A nanobody against the restriction alleviation protein Lar

The starting design is a 122-residue nanobody that sits with its CDR3 loop along a strand of its target, a Lar family restriction alleviation protein from Enterobacteriaceae. Its CDR2 faces a target helix, and its framework rests against target loops.

Target sequence: MSELAKCPDCGQSPSIKVRSRGMNWGSAEIRCSNGCPNWRVGFSFPPGGESAARKDLEKKWKMLVEEAAQ

Starting nanobody: EVQLVESGGGVVQPGRSLRLSCAASGFTIRDYIMHWVRQAPGKGLEWIGNIDTDGSADYNPSLKSLVTISRDDSTNTLYLQMNSLRAEDTAIYYCARTGYFYGSLGDESHYWGKGTLVTVSS

This is the structural model for those sequences.
Amino acid sequence: MSELAKCPDCGQSPSIKVRSRGMNWGSAEIRCSNGCPNWRVGFSFPPGGESAARKDLEKKWKMLVEEAAQ
Amino acid sequence: EVQLVESGGGVVQPGRSLRLSCAASGFTIRDYIMHWVRQAPGKGLEWIGNIDTDGSADYNPSLKSLVTISRDDSTNTLYLQMNSLRAEDTAIYYCARTGYFYGSLGDESHYWGKGTLVTVSS
Repeated sequence: MSELAKCPDCGQSPSIKVRSRGMNWGSAEIRCSNGCPNWRVGFSFPPGGESAARKDLEKKWKMLVEEAAQ
Repeated sequence: EVQLVESGGGVVQPGRSLRLSCAASGFTIRDYIMHWVRQAPGKGLEWIGNIDTDGSADYNPSLKSLVTISRDDSTNTLYLQMNSLRAEDTAIYYCARTGYFYGSLGDESHYWGKGTLVTVSS
């Protein structure tokens, strides 16, 4: 896997949280480790989707950082 | 209001193929990660796969060779193609939309459709 882009505002690596909730929808979030307010991506996922959610989250973080550079 | 309506279910013979549709309204399907999930009688939910906003799909490894997820952005419709159907594929099939946020944008609510029944029987 490629190294995750750093937060454009503060230069810190992002943090990732993925929580499965059994039969309920889980949550996945990637955000600036320093809490910079605009640097977050997240989504819910249905039961069974945790692995795909992590992969998708890293992709979306890359997109967010790249779009802001434009 | 957000609605997801699955269709295309019914009784099919083993070995046949079937394409399910999920008509979305109240949001633009391209802007969200969309999933297919199924529930066989008396069993728990089984994730089939998803399609991301860029059109790339990811699948449950146990089903990967048998299913394809696609999307038609012009009709706001999600599809599930299933091939070589077996009795164990009998289930209610649901499409689902993620809650999603991207910076300050997005809608954090997630939604299920009401499902469409597929029965694989001779």

Numbering runs sequentially along each chain, not by an antibody scheme. Every structure and every effect on binding described here is a computed prediction, not a measurement.

The binder's Gly99, Phe101 and Gly103 pair backbone to backbone with the target's Ser44, Gly42 and Arg40. Binder Asp52 and Asp54 form salt bridges with lysines on the helix, while binder Trp112 lies against the target's Trp25, Pro46 and Pro47. This design is the initial baseline, and any design that outranks the baseline takes its place.

What happens on changing the binder's isoleucine 33 to leucine? Predicted affinity decreases. Ile33, in CDR1, touches the target's Phe43, Asp56 and Lys60, whereas leucine reaches only Asp56. Hydrogen bonds from binder Thr53 and Tyr102 also disappear. The two side chains are the same size but branch differently, so shape probably matters here.

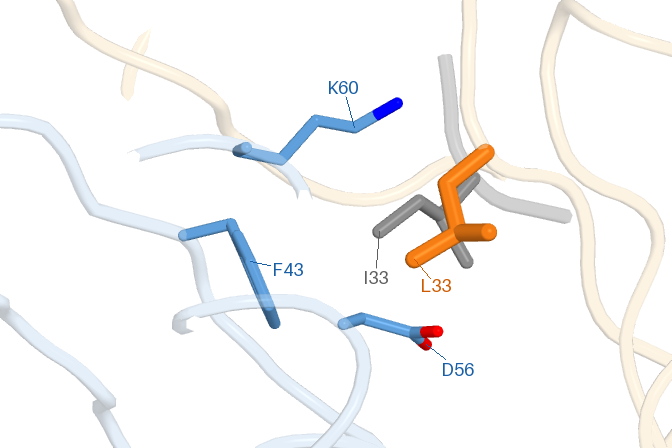
Isoleucine 33 to leucine, with the old side chain in gray, the new one in orange, and target Phe43, Asp56 and Lys60 in blue. In every panel, a dashed line is a polar contact in that particular model; the text counts only contacts that most of the models share.

How does a design fare with aspartate 54 to alanine, threonine 98 to arginine and glycine 103 to leucine? It is far less likely to bind, by the model, and has no reliable placement. In the baseline, these positions supply a salt bridge to target Lys59, packing against Ser44 and a backbone bond to Arg40. Bulkier residues may crowd the strand pairing, but no single edit can be blamed.

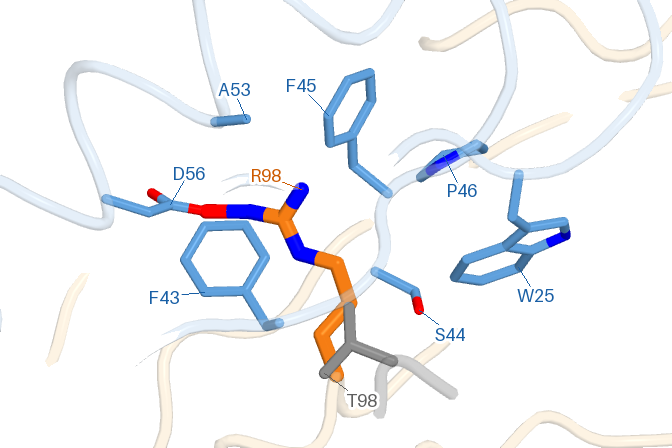
Threonine 98 to arginine, near target Trp25, Phe43, Ser44 and Asp56.

What about serine 56 to methionine, threonine 98 to histidine and tyrosine 100 to asparagine? Predicted affinity decreases sharply, and the complex is too uncertain to read. Methionine lacks the hydroxyl that bonds to target Lys59, histidine adds bulk beside target Ser44, and asparagine offers less surface to target Phe43 and Lys60. Any of these could contribute.

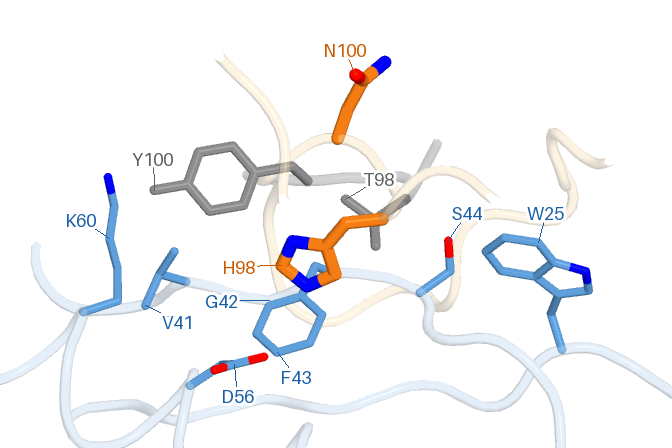
Threonine 98 to histidine and tyrosine 100 to asparagine, with target Phe43, Ser44 and Lys60.

What follows from histidine 35 to phenylalanine, tyrosine 102 to aspartate and histidine 110 to methionine? The design is far inferior by the score. The original residues meet the target at Pro46, around Val41 and Leu64, and at Trp25, respectively. With separate patches altered and no dependable structure, the cause stays open.

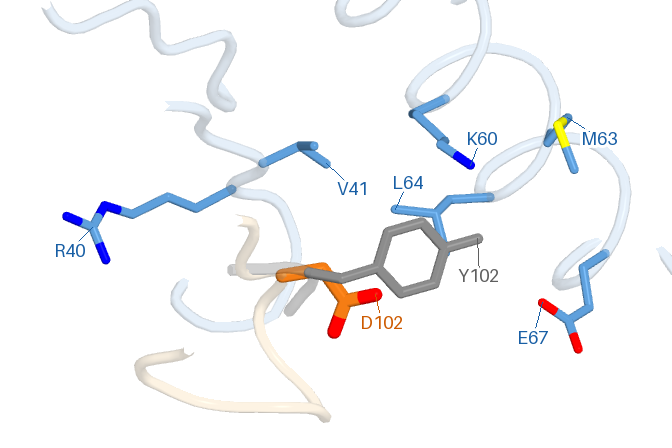
Tyrosine 102 to aspartate, beside target Val41, Leu64 and Glu67.

How do histidine 35 to tyrosine, aspartate 58 to lysine and tyrosine 102 to serine compare with the baseline? They are expected to reduce affinity greatly, and the model cannot settle on a complex. The edits affect contacts with target Pro46, Ala52 and the Val41 patch. This design and the previous one both put a larger ring at binder position 35, which may fit poorly, though neither tests that alone.

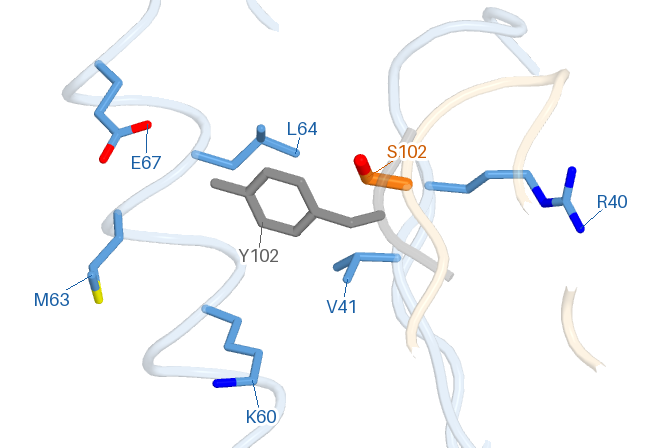
Tyrosine 102 to serine, beside target Val41, Leu64 and Glu67.

What is the effect of arginine 97 to asparagine alone? Predicted affinity decreases steeply, leaving no trustworthy pose. Binder Arg97, at the base of CDR3, only grazes target Trp25, so direct contacts do not explain the loss. It may help hold the loop in shape.

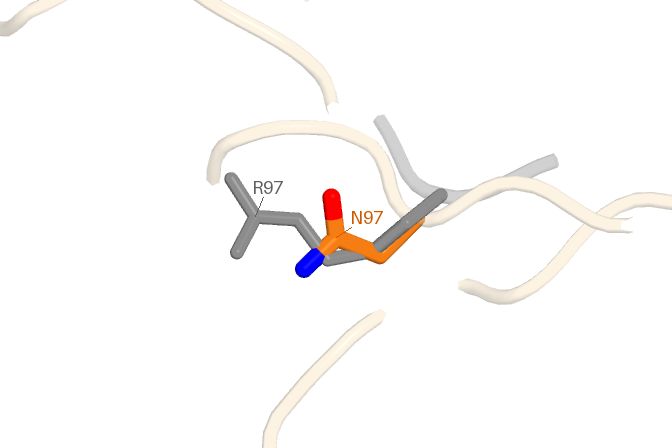
Arginine 97 to asparagine, with no target residue close enough to draw.

What comes of phenylalanine 101 to tyrosine? Predicted affinity is essentially unchanged, and the starting design remains the baseline. This CDR3 ring keeps its place against target Glu29, Arg40, Val41 and Gly42, and its new hydroxyl bonds to Glu29. However, binder Tyr102 loses its hydrogen bonds and Ile33 loses contact with target Lys60, which may offset the gain.

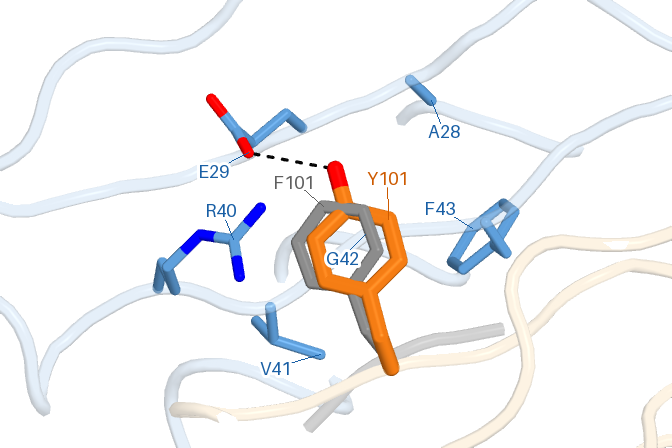
Phenylalanine 101 to tyrosine, among target Glu29, Arg40, Val41 and Gly42.

And at the neighboring position, what about tyrosine 102 to glutamate? Predicted affinity increases, and this design becomes the baseline. Glutamate still touches target Leu64 but gives up the ring's contacts with Val41 and Glu67, along with its hydrogen bonds. Meanwhile, binder Tyr100 reaches target Val41, and binder Gly103 gains a hydrogen bond to target Arg40. The benefit may come from how the surrounding loop settles.

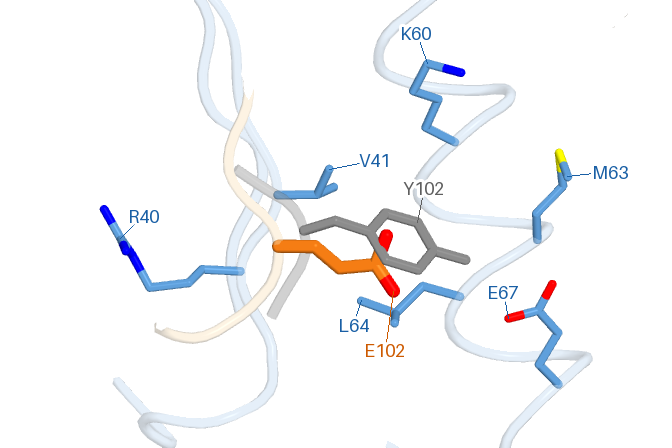
Tyrosine 102 to glutamate, with target Arg40, Val41, Leu64 and Glu67.

With Glu102 in place, what does phenylalanine 101 to tyrosine do? It is expected to enhance affinity, and it joins the baseline. The hydroxyl again bonds to target Glu29, a good acceptor, and this time no contact is lost elsewhere. The value of an edit can evidently depend on its neighbors.

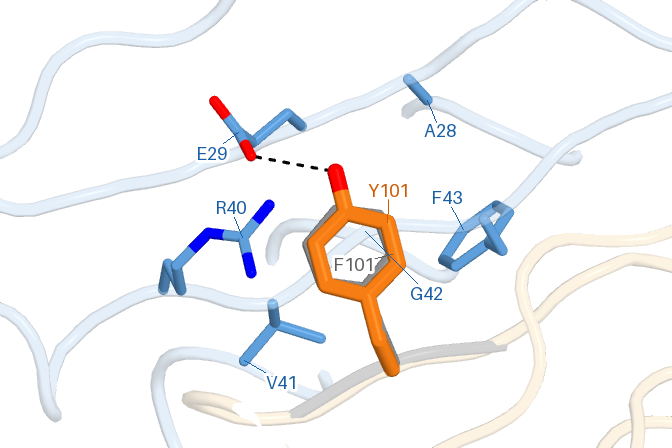
Phenylalanine 101 to tyrosine, shown with target Glu29, Arg40, Val41 and Gly42.

What happens with isoleucine 33 to phenylalanine, threonine 98 to serine and glutamate 102 back to tyrosine? The design is superior by the score, and all three edits carry forward. Binder Phe33 spans target Phe43, Asp56 and Lys60, where isoleucine in the previous baseline misses Asp56. Binder Ser98 trades packing against target Ser44 for a hydrogen bond to its backbone. Position 102 touches target Val41 both before and after, while binder Tyr100 lets go of it. The broader ring and the new bond are plausible contributors, but their effects are not separated.

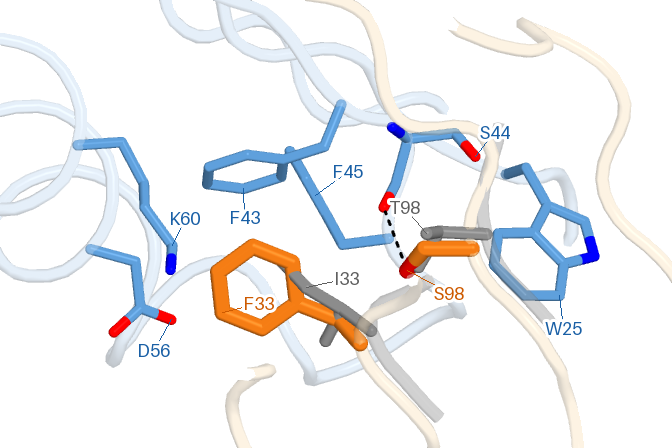
Isoleucine 33 to phenylalanine and threonine 98 to serine, with target Phe43, Ser44, Asp56 and Lys60.

How does this baseline respond to serine 98 to asparagine? It becomes far less likely to bind, by the model. Asparagine leaves the backbone of target Ser44 for Phe43 and Asp56, and the binder shifts. Binder Phe33 moves off target Phe43 and Lys60 onto Lys55 and Lys59. The longer side chain seems to find its new hydrogen bond at the expense of the wider fit.

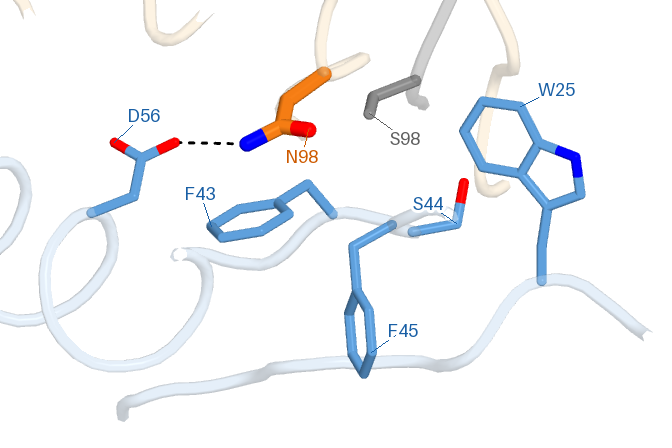
Serine 98 to asparagine, near target Phe43, Ser44 and Asp56.

What does histidine 110 to aspartate do? Predicted affinity decreases by a large margin. In the baseline, His110 of CDR3 lies against target Trp25 and Ser44 and hydrogen bonds to the serine. Aspartate retains only the Trp25 contact, suggesting that a short, charged group cannot span these residues as the ring does.

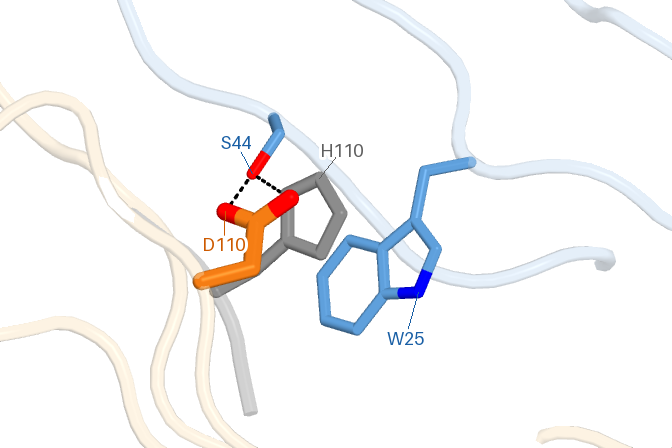
Histidine 110 to aspartate, beside target Trp25 and Ser44.

Where does a design rank with serine 56 to glutamate, aspartate 58 to arginine and tyrosine 100 to methionine? It is about level by the score, so the baseline stays. Binder Glu56 turns a hydrogen bond to target Lys59 into a salt bridge. Binder Arg58 gives up a salt bridge to target Lys55 but pairs with target Asp56, previously a nearby like charge. Methionine covers target Phe43 and Lys60 as tyrosine does. Tidier charge pairing brings no net gain here, though opposing effects could be cancelling.

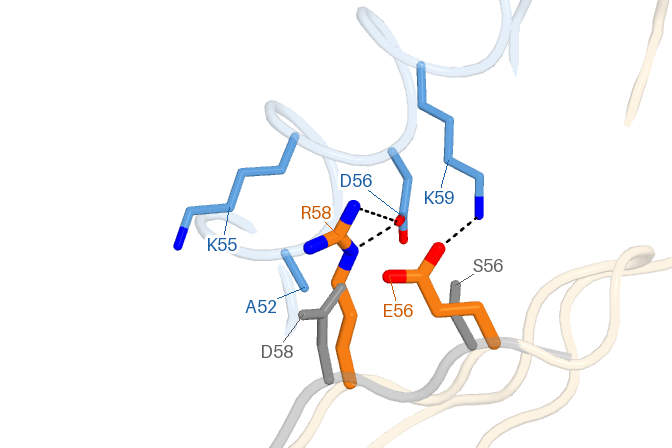
Aspartate 58 to arginine and serine 56 to glutamate, facing target Ala52, Lys55, Asp56 and Lys59.

What of aspartate 54 to glycine, arginine 97 to glutamate and tyrosine 100 to lysine? Together they are expected to reduce affinity severely, and no credible complex emerges. The design removes a salt bridge to target Lys59, reverses the charge at the base of CDR3, and puts a positive residue where it could repel target Lys60. Each is a possible cause.

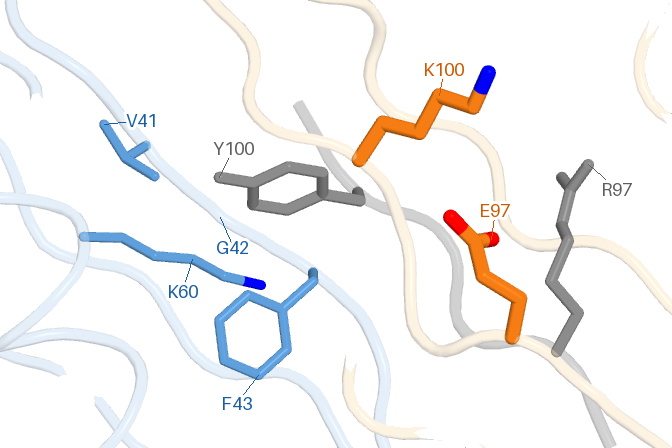
Tyrosine 100 to lysine and arginine 97 to glutamate, with target Val41, Phe43 and Lys60.

How does alanine 96 to isoleucine turn out? The design is inferior by the score. The binder's small alanine nestles against target Trp25, while isoleucine finds no consistent partner. Binder Trp112 also loses target Pro46 and Pro47, so the extra bulk probably disturbs nearby packing.

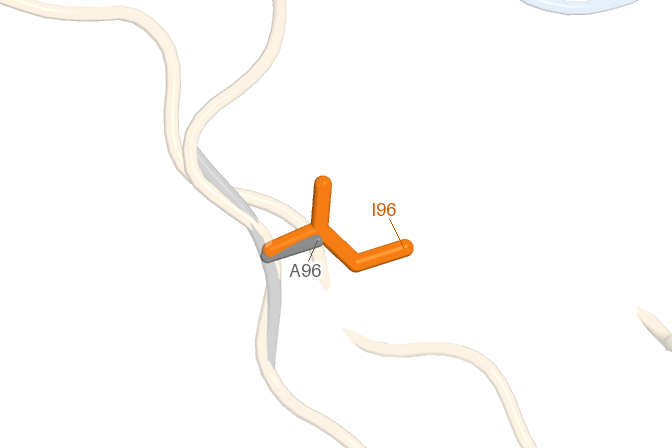
Alanine 96 to isoleucine, with the old binder overlaid on the new pose and no target residue near enough to draw.

What results from arginine 97 to valine? Predicted affinity decreases. Neither side chain does more than brush target Trp25. Binder His35 and Ser98 gain contact with that tryptophan, but binder Gly99 loses its hydrogen bonds to target Ser44. This fits the idea that Arg97 supports the loop shape needed for strand pairing.

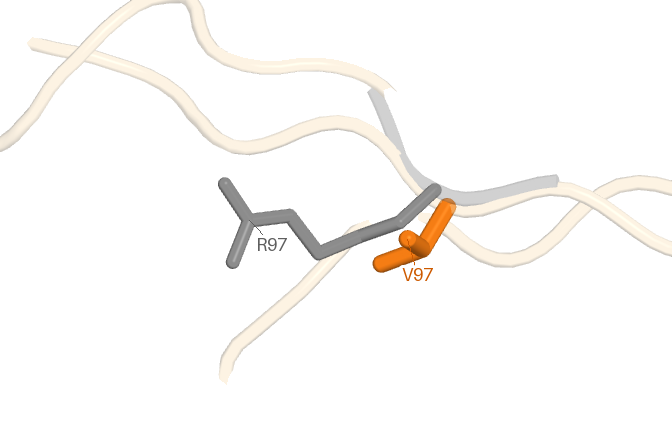
Arginine 97 to valine, with no target residue within drawing range.

What is the outcome of serine 98 to aspartate, tyrosine 101 to phenylalanine and tyrosine 111 to phenylalanine? The design is much less likely to bind, by the model. Asp98 touches target Trp25 instead of bonding to Ser44, and Phe101 cannot bond to target Glu29. Position 111 hardly meets the target either way. Binder His110 also loses target Ser44, and binder Trp112 loses target Pro47. Earlier single edits point toward positions 98 and 101, without settling their shares.

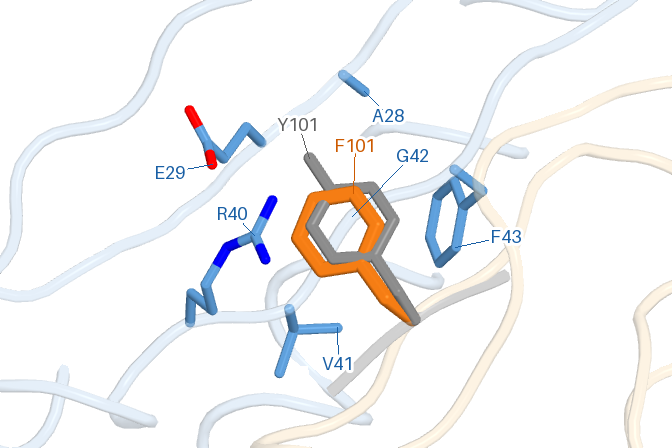
Tyrosine 101 to phenylalanine, among target Glu29, Arg40, Val41 and Gly42.

How about threonine 53 to aspartate, tyrosine 101 to arginine and tyrosine 111 to methionine? These edits are expected to reduce affinity. Asp53 swaps a hydrogen bond to target Lys60 for a salt bridge, and Met111 stays at the fringe. Arg101 keeps the backbone bond to target Gly42 but loses Glu29 and most of the ring's packing, and it brings a positive charge close to target Arg40. Binder Tyr100 and His110 each shed a contact too. These losses plausibly outweigh the salt bridge.

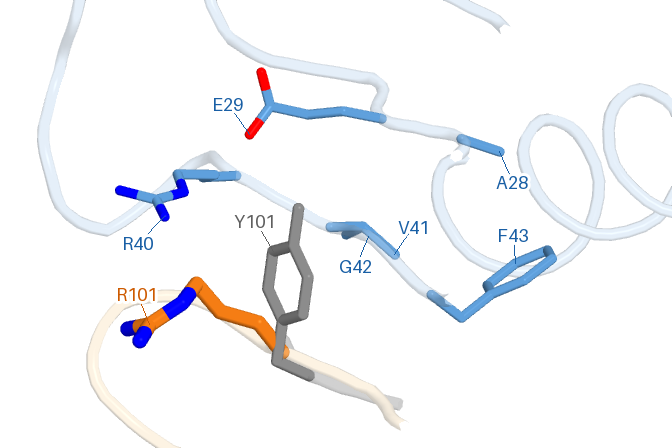
Tyrosine 101 to arginine, near target Glu29, Arg40, Val41 and Gly42.

The best design of the series is the baseline carrying Phe33, Ser98 and Tyr101, with position 102 returned to its starting tyrosine. It is far superior to the starting design by the score, and its interface is predicted with confidence.

Final nanobody: EVQLVESGGGVVQPGRSLRLSCAASGFTIRDYFMHWVRQAPGKGLEWIGNIDTDGSADYNPSLKSLVTISRDDSTNTLYLQMNSLRAEDTAIYYCARSGYYYGSLGDESHYWGKGTLVTVSS

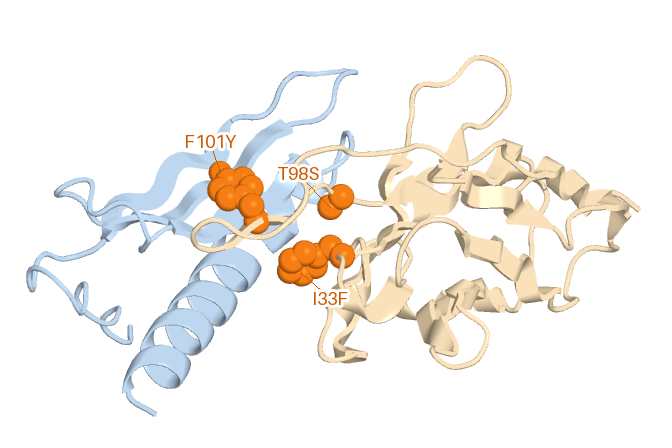
The whole final complex, with the target in pale blue, the binder in pale orange, and side chains that differ from the start as orange spheres.

Against this target, the predictions favor a CDR3 whose backbone at positions 99, 101 and 103 pairs with the target strand from Arg40 to Ser44. Along that loop, they prefer tyrosine at 101, to cover the strand and reach target Glu29, and a small hydroxyl side chain at 98. They also favor keeping alanine at 96, arginine at 97 and histidine at 110. Position 102 accommodates either tyrosine or glutamate.

Outside CDR3, the favored design sets a broad hydrophobic side chain at 33 against target Phe43 and Lys60, polar and acidic CDR2 residues against the helix lysines, and framework Trp112 against target Trp25, Pro46 and Pro47. The predictions disfavor leucine at 33, added bulk at 96, replacing Arg97, larger or charged residues at 98, and aspartate at 110. They give no reason to add salt bridges at the cost of packing or strand pairing.